Q: This site on BetI, a bacterial transcriptional regulator, is mostly helical and mixes many arginines with acidic and nonpolar side chains. How does a 92-residue minibinder cover the greasy parts while accommodating so much charge?

The target is: MPKVGMQPVRRRQLIDATIETIHSHGFADTTIARISKTAGMSSGIISHYFGGKNALLEATMRSLMQDLRNDYLVRLATAKTPIDRLEAIINTNFNEEQFTPQVTVAWLSFWAQVPFSDALRRLNNIYFQRLASNLRHELRQLTTEECADDISAAIAAMVDGIWVRTGLSRGKADIGGARKMVLGTLRLYLANSPAR

The starting binder is: MVSEYYRKDVLKDLKLWYKYLKEEMADKGKSVKDLNKEEQELAYELFLLLIGSYRDKNVPKYLVKEFEKFIKEEGIPISEEILKKAKKDFGV

A: Each trial edits the parent sequence, meaning the best design so far. All structures and changes in binding here are predictions, not measurements.

Q: What does S53I do in the loop after the binder's second helix?

A: It scores about level with the parent sequence, so serine stays. Serine rests against target Y72, while isoleucine also reaches R69, L73 and L76. The extra contact brings no evident benefit.

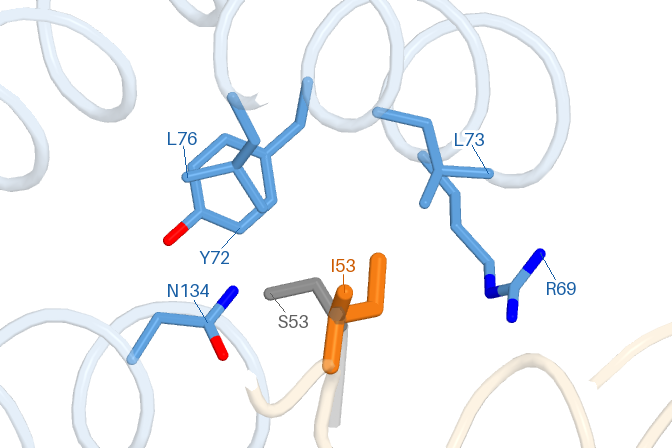
S53I is shown with the old side chain gray, the new one orange, and target R69, Y72, L73, L76 and N134 blue. In every panel, a dashed line is a polar contact in that particular model; only those that persist from model to model count as bonds in the text.

Q: And L46Y, in the second helix?

A: It is predicted to improve binding and is kept. Leucine only grazes target I126, whereas tyrosine lies against I126 and R62 and hydrogen-bonds to E58. A longer ring with a polar tip probably suits this mixed patch, although binder E24 stops leaning on target R122.

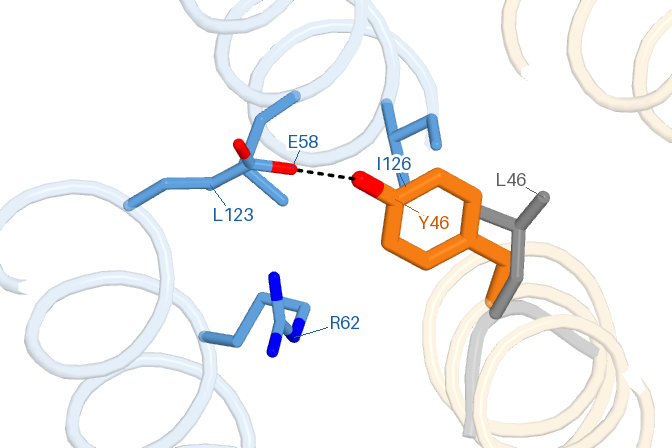
L46Y is shown with target E58, R62, L123 and I126.

Q: What about D27E, in the first helix?

A: Predicted affinity rises, and the edit joins the parent sequence. Either acid forms a salt bridge with target R122, and glutamate also approaches the negative target D118. Its extra methylene may allow better bridge geometry, but the contacts alone do not explain the gain.

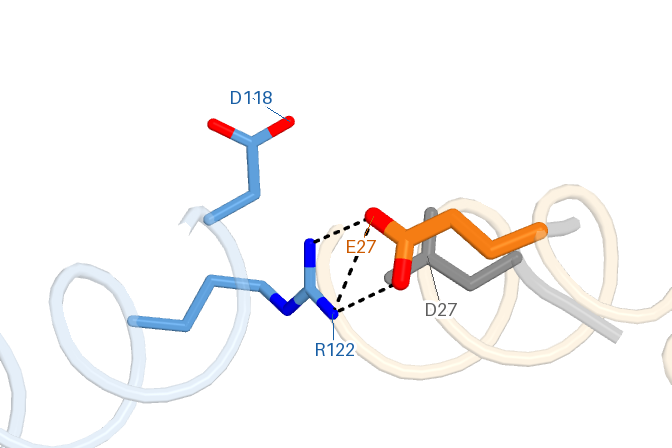
D27E appears beside target D118 and R122.

Q: How does the loop edit R55P fare?

A: It comes out ahead in the prediction and is carried forward. Arginine contacts target L76 and pairs with E138, but also presses against the positive R85. Proline instead meets target H137 and Q141. Binder S53 gains hydrogen bonds to target N134 and H137, and binder Y54 reaches H137, while binder Y5 leaves H137 and binder D13 and L50 lose their links to target R130. Charge relief and a stiffer loop may both contribute.

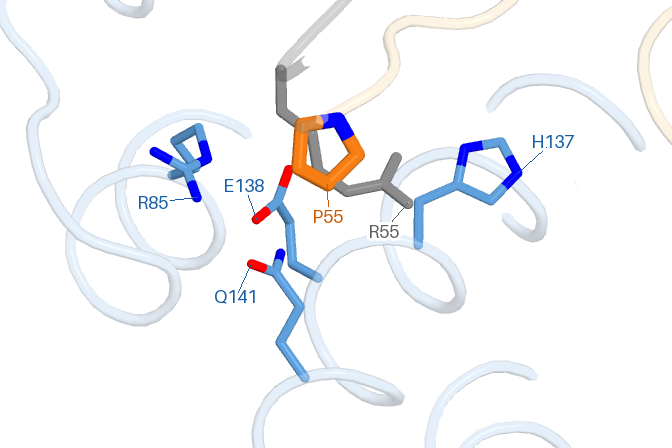
R55P is shown with target R85, H137, E138 and Q141, the old binder overlaid on the new pose.

Q: What follows from L16T, in the first helix?

A: Predicted binding hardly changes, and leucine remains. Leucine skims target N125 and Q129, and threonine only Q129, so this position seems peripheral.

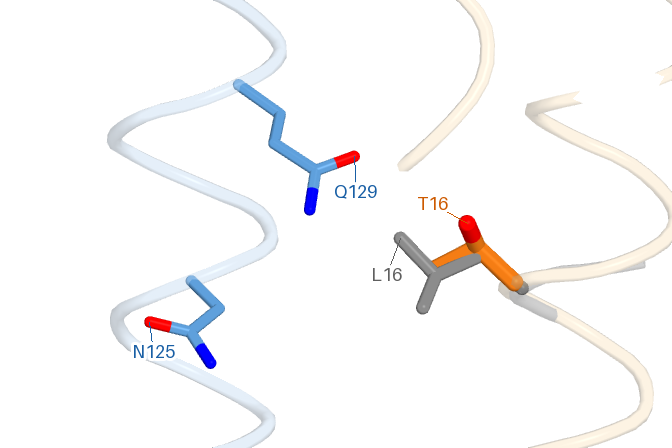
L16T appears with target N125 and Q129.

Q: And E23N, further along that helix?

A: It scores far below the parent sequence and is discarded. Asparagine still touches target R122 but, being neutral, cannot keep glutamate's salt bridge. Binder Y5, Y20 and S53 also lose hydrogen bonds, though binder D9 gains a bridge to target R140. The charge pair likely helps hold the helix in place.

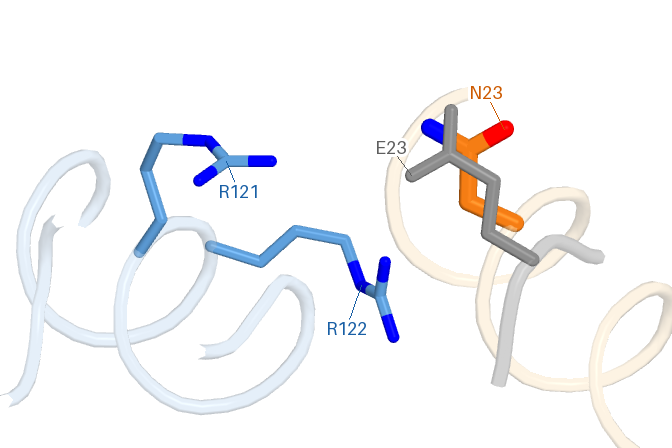
E23N is drawn with target R121 and R122.

Q: What does reversing a charge with E81K do?

A: The prediction is about the same, so the edit is dropped. Neither side chain, in the binder's fourth helix, steadily touches the target. Elsewhere, binder E24 and L42 meet target M1, and E24 loses its bridge to target R122.

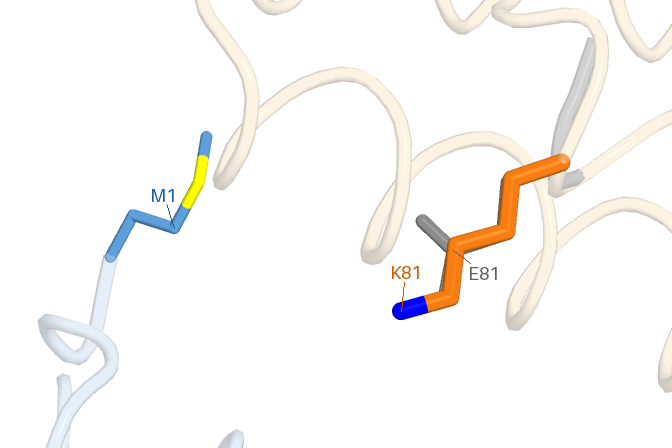
E81K is shown with target M1.

Q: How does S53I fare on the current parent sequence?

A: It again scores about level and is not kept. Serine's hydroxyl now hydrogen-bonds to target Y72 and N134. Isoleucine substitutes nonpolar contact with target Y72 and L73 and retains the backbone bonds to N134 and H137, apparently an even trade.

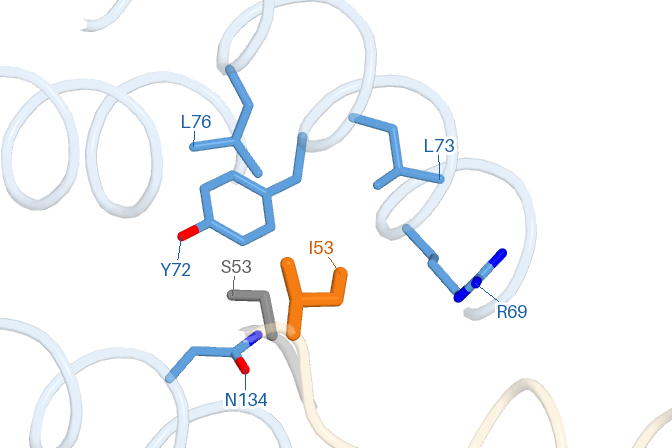
S53I appears among target R69, Y72, L73, L76 and N134.

Q: What about Y6F, in the first helix?

A: Predicted affinity holds steady, and tyrosine stays. Both rings sit against target H137, suggesting that the hydroxyl adds little.

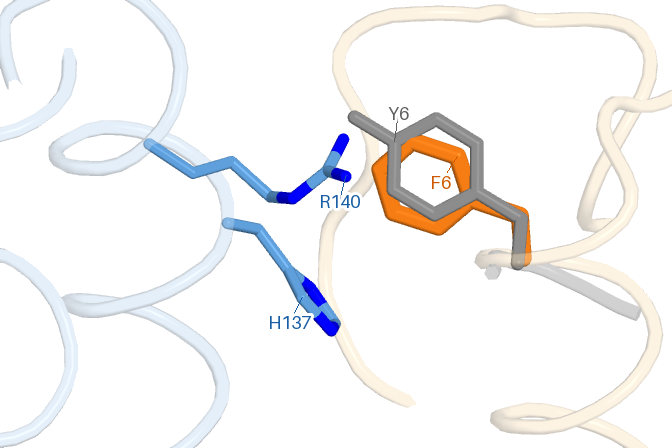
Y6F is drawn with target H137 and R140.

Q: And L42F, in the second helix?

A: It roughly ties with the parent sequence, which stands. Phenylalanine keeps leucine's contact with target R62 and adds M1, but binder Y46 loses its hold on target E58, R62 and L123. The larger ring may gain at its neighbour's expense.

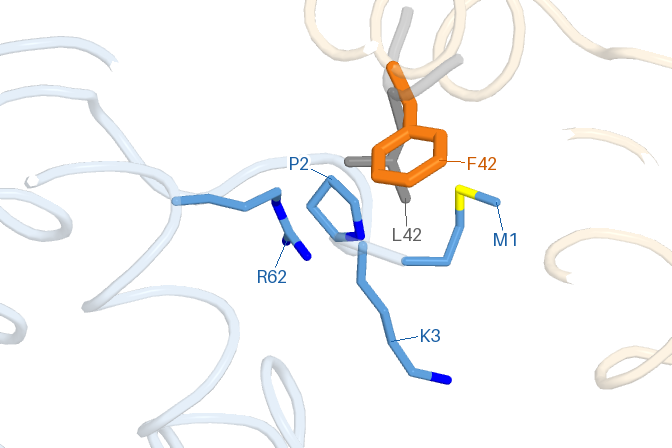
L42F appears with target M1, P2, K3 and R62.

Q: What happens with Y20Q, in the first helix?

A: It is predicted to weaken binding sharply, so tyrosine remains. The ring covers target R122 and I126, and the residue hydrogen-bonds to N125. Glutamine still touches R122 and bonds to N125, even adding a bond to the R122 backbone, but it leaves I126. Among other shifts, binder E24 loses its bridge to R122. Polar bonds apparently cannot replace the broad aromatic surface.

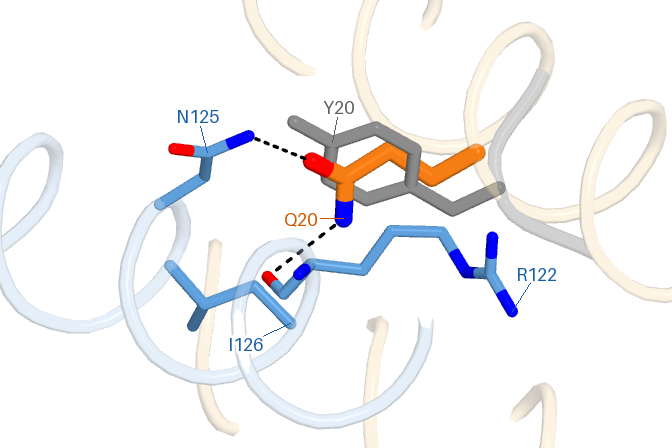
Y20Q is shown with target R122, N125 and I126.

Q: Does E38D, in the second helix, change anything?

A: Predicted binding is essentially unchanged, and the edit is set aside. Glutamate only brushes target V4 and the shorter aspartate has no lasting contact, so there seems little to lose.

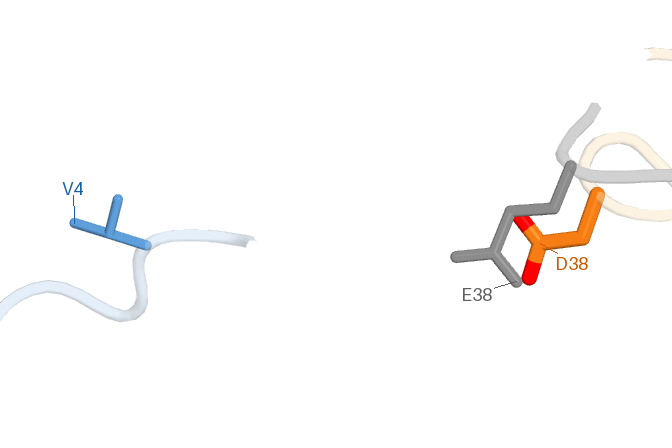
E38D appears with target V4.

Q: What about P55L, back in the loop?

A: Predicted affinity falls, and proline stays. Leucine contacts target L73 and L76 instead of H137 and Q141. Binder S53 loses its backbone bond to target H137, and binder Y5 its bond to target R136. Since leucine is also neutral, proline's advantage probably involves loop shape as well as the absence of positive charge.

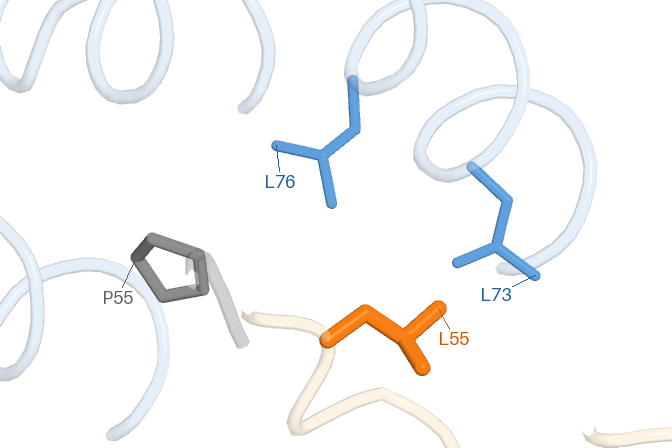
P55L is shown with target L73 and L76, the old binder overlaid on the new pose.

Q: And G52S, in the same loop?

A: It comes out about even in the prediction and is not adopted. Glycine makes faint contact with target R130, S133 and N134. Serine hydrogen-bonds to S133, but binder S53 loses bonds to target Y72, N134 and H137, which may cancel the gain.

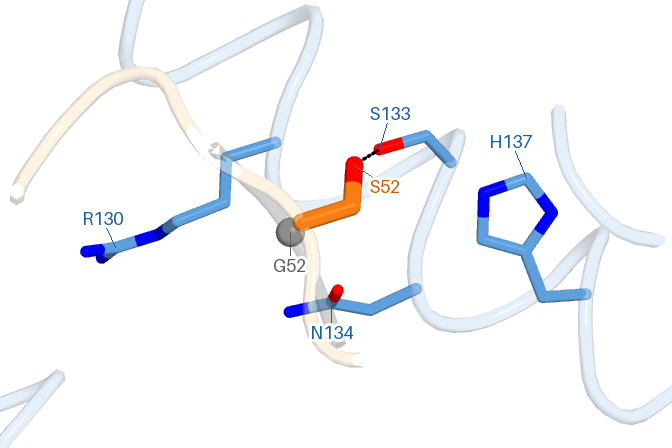
G52S is drawn with target R130, S133, N134 and H137.

Q: How does K85Q fare, in the fourth helix?

A: It scores much like the parent sequence, so lysine remains. Neither residue has a persistent target contact, which fits that result.

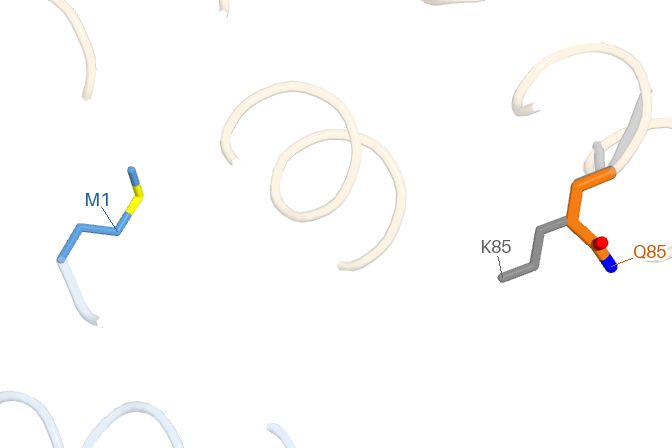
K85Q is shown with target M1.

Q: What does Y5E do, early in the first helix?

A: It is predicted to impair binding and is rejected. Tyrosine hydrogen-bonds to target R136 and lies along R140. Glutamate keeps the R140 contact but loses the bond and sits near the acidic target E145. Binder S53 also loses hydrogen bonds. Repulsion and these losses plausibly outweigh new bridges from binder D9 and D13 to target R140 and R130.

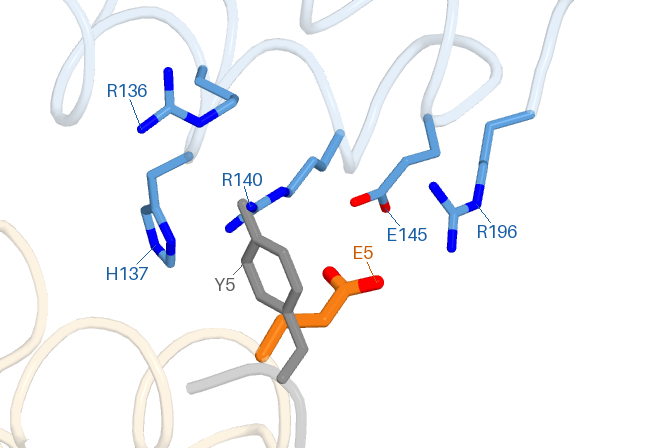
Y5E appears with target R136, H137, R140, E145 and R196.

Q: Which design is best overall?

A: The one carrying L46Y, D27E and R55P, which scores far above the start and has a confidently predicted interface.

Its sequence is: MVSEYYRKDVLKDLKLWYKYLKEEMAEKGKSVKDLNKEEQELAYEYFLLLIGSYPDKNVPKYLVKEFEKFIKEEGIPISEEILKKAKKDFGV

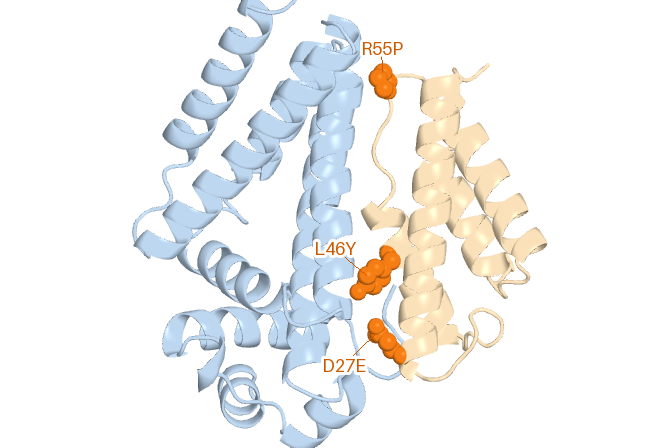
The final complex shows the target pale blue, the binder pale orange, and the side chains changed from the start as orange spheres.

Q: What does this target want from a binder?

A: The predictions favor acids facing target R122, especially binder E23, with glutamate over aspartate at binder position 27. They favor tyrosines at binder positions 20 and 46, which cover target I126 while hydrogen-bonding nearby. Binder L42, L49 and L50 supply further nonpolar contact, though the latter two are untested. Around target R136 to Q141, they favor binder Y5 and P55, and accept either tyrosine or phenylalanine at position 6.

They disfavor replacing binder E23 with a short neutral amide, removing the Y20 ring, swapping P55 for leucine, or placing an acid near target E145, even on this arginine-rich site. Peripheral edits, and contacts gained at a neighbour's expense, offer little predicted benefit.